# A nanobody against ribosome-binding factor A

Our target was ribosome-binding factor A from Bacteroidota.

Target sequence: MESRRQQKVASLLKDSMATYFMKKHGDFLGNRVLVSILSVSVTPDMGFARFYVSFLPDKEKQAMVDALNANVRKIRADIAKDLRHALRVIPVIEFYLDDSIAHASHMEELFKKLREEGEL

Starting nanobody, numbered sequentially along the chain: DVQLVESGGGLVQAGGSLGLSCAASGTISNPLMVGWYRQAPGKQREMVATSISGRPPIYADSAKGRFTISRDNAKNTVYLQMNSLKPEDTAVYYCNYLTLYSPVVLLDYWGQGTQVTVSS

Structure prediction before any mutation:
């Protein structure tokens, strides 16, 4: 169970990461891939922040999460610049595929249609 | 900042009905979909029903014909009417808002969950 402090830090990190991906998506992922941030979990000691993510389409999902984790030091440093006024120390960042949530089949069809309609 | 609050869960006998609601607070822009998921002990969270703007709802096979998703956009509330409940419907039910944060980033929002228990 997360404390109020853990929940607040997780919310700040989620918003900052969403903005970061909006700006830097191409550095780590293909430009036709949507990244979804499903949740962020912060450890009680504030040492780690775990980002649970999924990708659309998800054919290369393991490679994509590996690419994010290969770059976590850069990502953390960039996030820290945006959050220094709110957090003195940014937790170590880790990315995980979200295996507990089954977005897969209906989301891939929707994603395909949105691409064909030019909305993505 | 978006917060989701589920209500309507409880204990019900097999064959009974429950109506779940999920109120969203805060500013929600450009929602892609809203939906209901459930998680039974020891199992992965699974989709139950998804409402997609401009398209027919999607239901899991286990829910078709028994559950109905609906929305009240004026109240920022999504509903799940569950009829003909079975013991295997016992789970924590979560509402989910999936927003298009940017052309390449999705954000999920989840409620805290509401327990549904169906006794035989």
């Amino acid at each position: 169970m997360e404390s109020r402090r853990q929940q607040k830090v997780a919310s700040l990190l989620k918003d900052s990461m969403a903005t970061y991906f909006m700006k830097k998506h191409g550095d780590f992922l293909g430009n036709r891939v949507l990244v979804s941030i499903l949740s962020v979990s912060v450890t009680p000691d504030m040492g780690f922040a775990r980002f649970y993510v999924s990708f659309l389409p998800d054919k290369e999902k393991q490679a994509m999460v590996d690419a994010l984790n290969a770059n976590v030091r850069k990502i953390r440093a960039d996030i820290a610049k945006d959050l220094r006024h709110a957090l003195r120390v940014i937790p170590v960042i880790e990315f995980y595929l979200d295996d507990s949530i089954a977005h897969a089949s209906h989301m891939e069809e929707l994603f395909k249609k949105l691409r064909e309609e030019g909305e993505l | 900042d978006v917060q989701l609050v589920e209500s309507g869960g409880g204990l019900v006998q097999a064959g009974g009905s429950l109506g779940l609601s999920c109120a969203a607070s805060g500013t929600i822009s450009n929602p892609l979909m809203v939906g209901w998921y459930r998680q039974a002990p020891g199992k992965q969270r699974e989709m139950v029903a998804t409402s997609i703007s401009g398209r027919p709802p999607i239901y899991a096979d286990s829910a078709k014909g028994r559950f109905t998703i609906s929305r009240d956009n004026a109240k920022n509330t999504v509903y799940l009417q569950m009829n003909s409940l079975k013991p295997e419907d016992t789970a924590v039910y979560y509402c989910n808002y999936l927003t298009l944060y940017s052309p390449v980033v999705l954000l999920d929002y989840w409620g805290q969950g509401t327990q549904v228990t169906v006794s035989s």

Every structure and outcome here was computed, and none was confirmed by experiment.

## Step 1

We began with three binder substitutions: p.Ile58Tyr, p.Tyr101Arg and p.Asp108Trp. On the target, Ile58 of CDR2 touched His106, while in CDR3 Tyr101 met Ala18, Thr19 and Met22, and Asp108 met Lys14 and residues 36–38.

The variant's predicted affinity came out far ahead of the start, making it the reference, our best design so far. Tyr58 stayed on target His106, and Arg101 formed a salt bridge with Asp15. Trp108 kept the old hydrogen bonds and reached target Ile101 and Met107. Covering that hydrophobic patch plausibly helped, though the three changes came together.

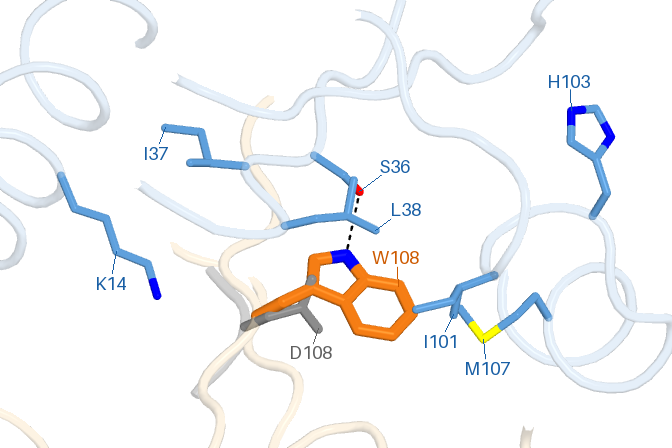
Binder p.Asp108Trp near target Ser36, Ile101 and Met107, with the old side chain gray, the new one orange and the target blue. These views use one predicted model apiece and draw its polar contacts as dashes; only those that persist from model to model count as bonds in the text.

## Step 2

Next came p.Arg55Tyr, p.Ser102Gly and p.Val104Gly. Arg55, in CDR2, paired with target Glu109, while CDR3's Ser102 and Val104 rested on Met22 and His25.

With these in place, the binder outperformed the reference in prediction and replaced it. Tyr55 lay against target Lys113. The glycines gave up packing, but Gly104 kept its backbone hydrogen bond to target Val35. Perhaps the loop settled more easily; the contacts alone did not explain the gain.

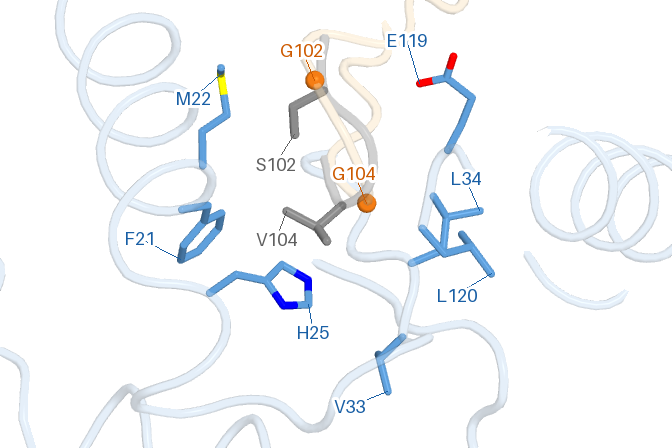
Binder p.Val104Gly and p.Ser102Gly near target Met22, His25 and Leu34.

## Step 3

In CDR1, p.Leu32Lys replaced a leucine that touched target Leu114.

Predicted affinity stayed about level, and we kept the reference. Lysine held that contact and added a salt bridge to Glu117. Exposed charge pairs often barely repay the cost of shedding water, which may have applied here.

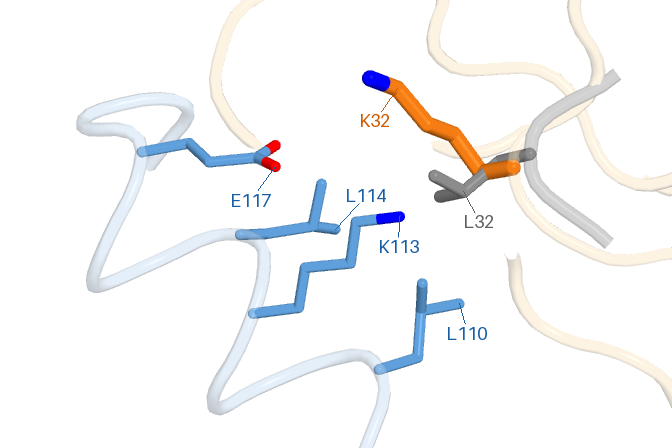
Binder p.Leu32Lys near target Leu114 and Glu117.

## Step 4

We then combined p.Met33Asn, p.Arg101Lys and p.Leu107Thr. Met33, in CDR1, touched target Met107; Arg101 engaged Asp15, Ala18 and Met22; and CDR3's Leu107 lay against Lys14, Ala18 and Ile37.

Given these, the binder was expected to bind far worse. Asn33 only grazed the target, Lys101 kept just Ala18, and Thr107 just Lys14. Lost hydrophobic packing was a likely cause.

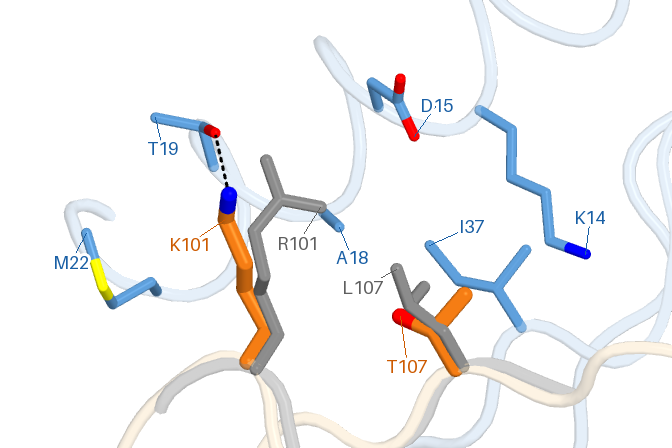
Binder p.Arg101Lys and p.Leu107Thr near target Asp15, Ala18 and Ile37.

## Step 5

Here we tried p.Met33Ile, p.Ile52Leu and p.Tyr55Leu. The original residues touched target Met107, Leu110 and Lys113, respectively.

Modelled binding was reduced. Ile33 shifted to target Leu110, Leu52 added His106, and Leu55 moved to Glu109. The new residues were all hydrophobic, so shape may have mattered, but no single culprit emerged.

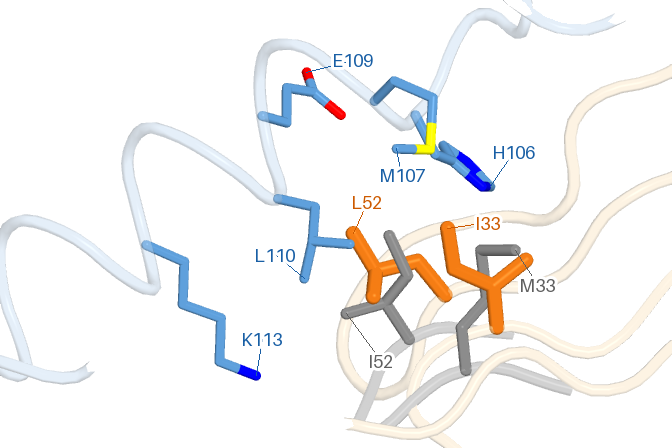
Binder p.Ile52Leu and p.Met33Ile near target His106, Met107 and Leu110.

## Step 6

This step brought p.Tyr55Glu, p.Leu98Asn and p.Trp108Ile. Tyr55 touched target Lys113, CDR3's Leu98 brushed Met107, and Trp108 spanned the strand at 36–38, Ile101 and Met107.

In the model, the binder held the target far less firmly, and no reliable arrangement emerged. Losing the broad tryptophan ring was one plausible reason.

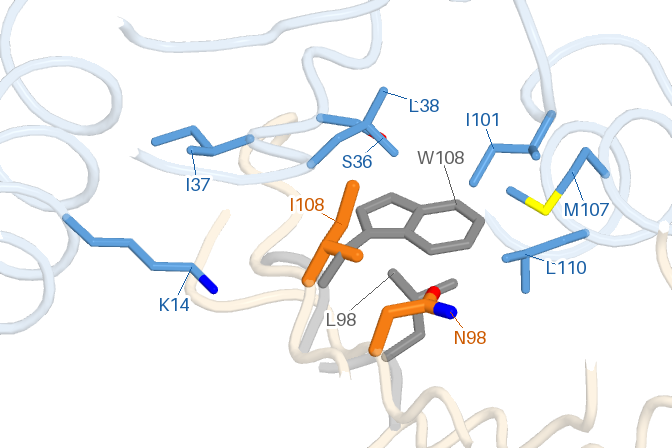
Binder p.Trp108Ile and p.Leu98Asn, overlaid on the earlier pose near target Ile37, Ile101 and Met107.

## Step 7

We moved to p.Leu32Gln, p.Thr50Tyr and p.Tyr109Asp. Leu32 touched target Leu114, while Thr50 of CDR2 and Tyr109 of CDR3 only skimmed His106 and Lys14.

Predicted affinity came out behind the reference. Yet Gln32 and Tyr50 hydrogen-bonded to target Lys113 and Glu109, and Asp109 paired with Lys14. Two costs may have outweighed this: binder Met33 left target Met107, and binder Asp1 approached the like-charged Asp15.

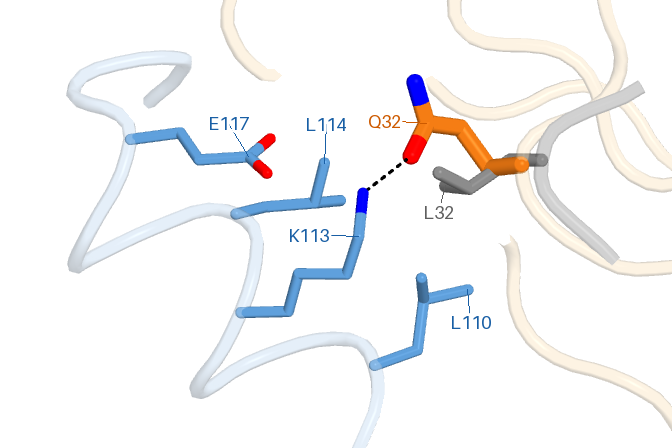
Binder p.Leu32Gln near target Lys113 and Leu114.

## Step 8

On its own, p.Arg101Asn replaced the arginine that paired with target Asp15 and lay across Ala18 and Met22.

The binder underperformed the reference in prediction. Asparagine retained only Ala18, and was probably too short to engage more of that helix.

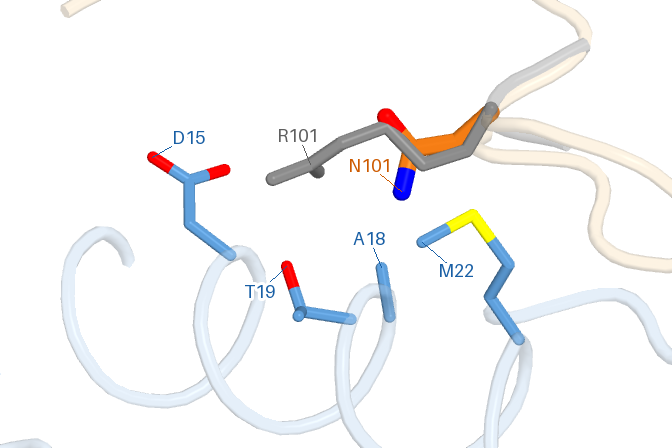
Binder p.Arg101Asn near target Asp15, Ala18 and Met22.

## Step 9

With p.Pro103His, we changed a CDR3 residue that had no consistent target contact.

Computed affinity stayed about level, leaving the reference in place. His103 gained a hydrogen bond involving the backbone with target His25, apparently of little net value.

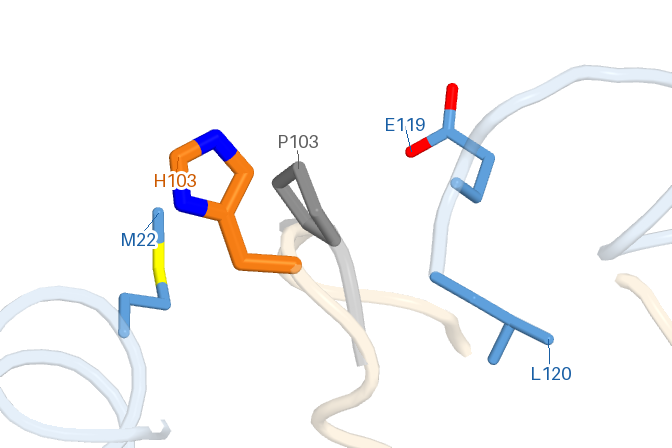
Binder p.Pro103His near target Met22, Glu119 and Leu120.

## Step 10

Staying in CDR3, we made p.Pro103Leu, p.Val105Tyr and p.Leu106Gln. Pro103 was largely free, and Val105 nestled against target Ala18, Phe21 and Met22. Leu106 covered Leu34 and Ser36, with backbone hydrogen bonds to Val35 and Ile37.

This variant was expected to bind far worse and could not be placed with confidence. Tyrosine may have crowded the valine's site, while glutamine offered less hydrophobic surface.

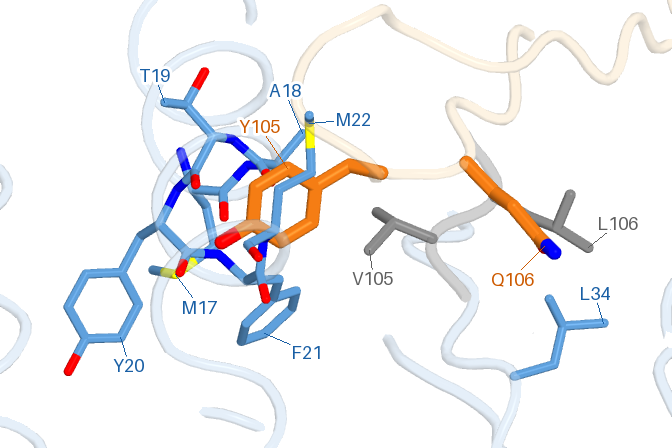
Binder p.Leu106Gln and p.Val105Tyr, overlaid on the earlier pose near target Ala18, Phe21 and Leu34.

## Step 11

Back in CDR2, p.Tyr58His changed the ring resting on target His106.

Predicted binding was roughly maintained, and the reference stood. Histidine made the same contact, suggesting that either ring sufficed.

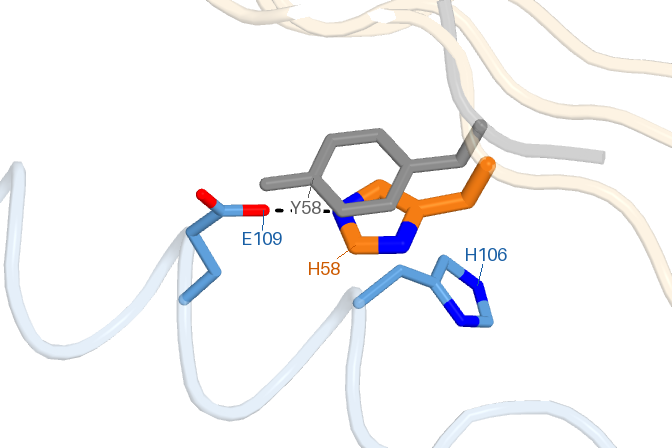
Binder p.Tyr58His near target His106 and Glu109.

## Step 12

Then p.Arg101Tyr restored the starting residue, replacing the arginine on target Asp15, Ala18 and Met22.

The modelled binder held the target about as firmly, and we kept arginine. Tyrosine lost the salt bridge but touched target Ala18 and hydrogen-bonded to Thr19. Positive charge thus seemed optional, and the first step's gain probably came from its other substitutions.

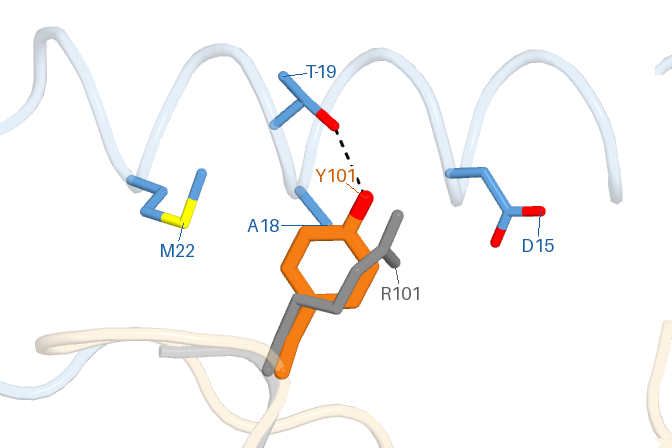
Binder p.Arg101Tyr near target Asp15, Ala18 and Thr19.

## Step 13

We next combined p.Pro103Phe, p.Leu106Lys and p.Leu107Gly. Pro103 had no regular partner, Leu106 lined the target's strand, and Leu107 touched Lys14, Ala18 and Ile37.

Predicted affinity came out far behind, with no dependable model of the complex. Removing both leucines probably stripped away central packing.

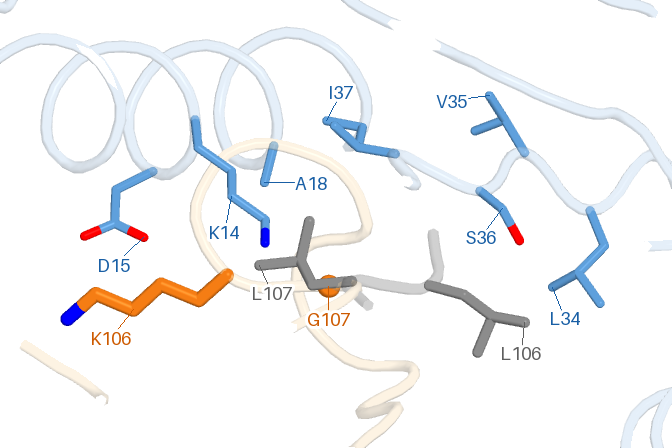
Binder p.Leu106Lys and p.Leu107Gly, overlaid on the earlier pose near target Ala18, Leu34 and Ile37.

## Step 14

Here the substitutions were p.Tyr55Arg, p.Val105Asn and p.Trp108Phe. On the target, Tyr55 met Lys113, Val105 met Ala18, Phe21 and Met22, and Trp108 stretched from the strand to Ile101 and Met107.

The binder fell far short of the reference in prediction, and its placement was uncertain. A polar residue in the valine's nonpolar site and a smaller ring at 108 could each have contributed.

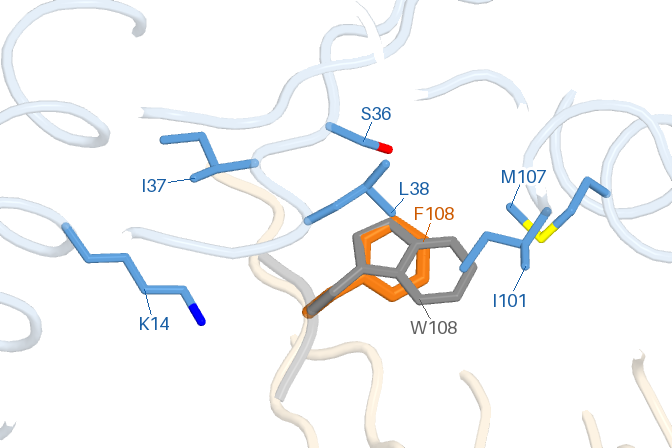
Binder p.Trp108Phe, overlaid on the earlier pose near target Ser36, Ile101 and Met107.

## Step 15

In CDR2, p.Ile52Arg replaced an isoleucine lying on target Leu110.

Predicted affinity rose, and this became the reference. Arginine kept Leu110 and formed a salt bridge with Glu117, while binder Tyr37, Arg45 and Tyr58 gained contacts and Met33 lost target Met107. Since Lys32 had reached the same glutamate without benefit, the arginine's geometry or these wider adjustments probably mattered too.

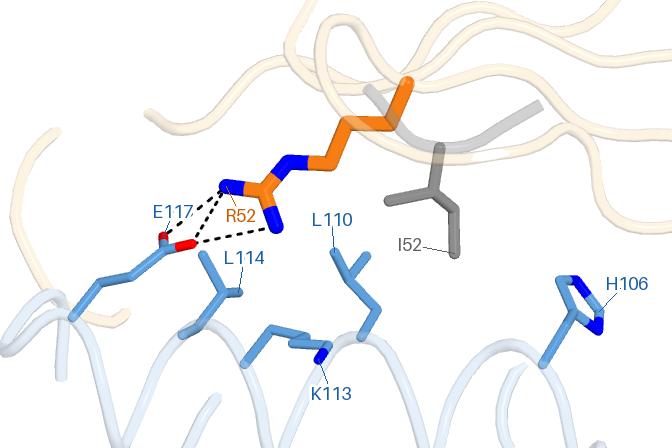
Binder p.Ile52Arg near target Leu110 and Glu117.

## Step 16

We then tried p.Arg101Ser, p.Gly104Glu and p.Leu106Tyr. Arg101 engaged the target helix from Asp15 to Met22, Gly104 made backbone hydrogen bonds with Val35 and Glu119, and Leu106 lined the strand.

The variant was expected to bind far worse and yielded no trustworthy pose. Serine probably lacked reach, and the two larger residues may have disturbed the backbone pairing.

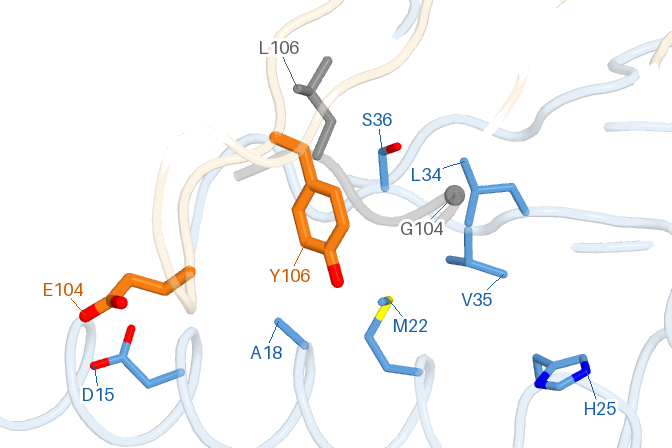
Binder p.Leu106Tyr and p.Gly104Glu near target His25, Leu34 and Val35.

## Step 17

This step joined p.Leu100Phe, p.Val105Leu and p.Tyr109Asp in CDR3. Leu100 touched target Glu119; Val105 touched Ala18, Phe21, Met22 and Val35; and Tyr109 touched Lys14.

Modelled binding was greatly reduced. Phe100 moved to target Leu120, and Leu105 traded Met22 and Val35 for Ile37. Asp109 again paired with Lys14, with binder Asp1 near target Asp15, and binder Tyr37 lost His106. The larger side chains may have shifted a snug fit.

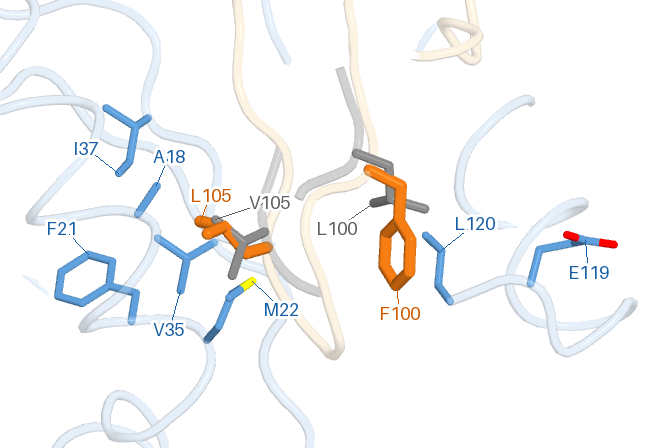
Binder p.Val105Leu and p.Leu100Phe near target Phe21, Val35 and Leu120.

## What this target wants

The best design came from step 15 and was predicted to bind far better than the start. It carried p.Ile52Arg, p.Arg55Tyr, p.Ile58Tyr, p.Tyr101Arg, p.Ser102Gly, p.Val104Gly and p.Asp108Trp.

Final sequence: DVQLVESGGGLVQAGGSLGLSCAASGTISNPLMVGWYRQAPGKQREMVATSRSGYPPYYADSAKGRFTISRDNAKNTVYLQMNSLKPEDTAVYYCNYLTLRGPGVLLWYWGQGTQVTVSS

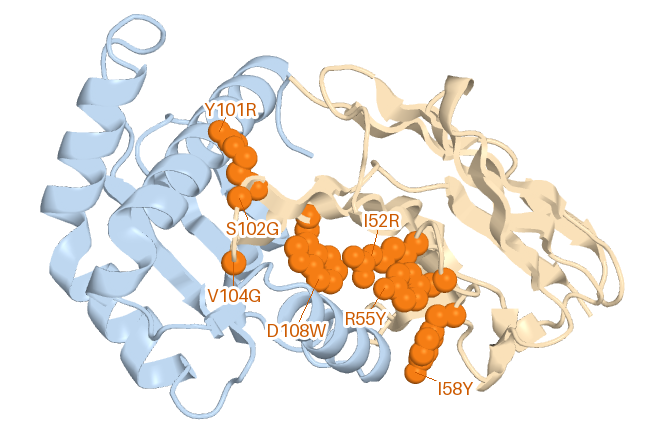
The final complex, with the target pale blue, the binder pale orange and side chains that differ from the start as orange spheres.

The predictions favored a CDR3 whose backbone paired with target Val35 and Ile37, carrying a compact Val105, hydrophobic Leu106 and Leu107, and a broad Trp108 that reached target Ile101 and Met107. Binder position 101 suited a long side chain with a polar tip, arginine or tyrosine, and glycines were accommodated at 102 and 104.

In CDR2, the predictions favored Arg52 spanning target Leu110 and Glu117, alongside Tyr55 on Lys113 and either tyrosine or histidine at 58 on His106. Binder positions 32 and 103 each tolerated a polar replacement.

They argued against asparagine at binder position 101, aspartate at 109, and resizing or adding polarity at 105–108, although only the first was tested alone. Extra salt bridges did not reliably improve predicted binding, and every variant that altered that hydrophobic stretch after Trp108 arrived fared far worse.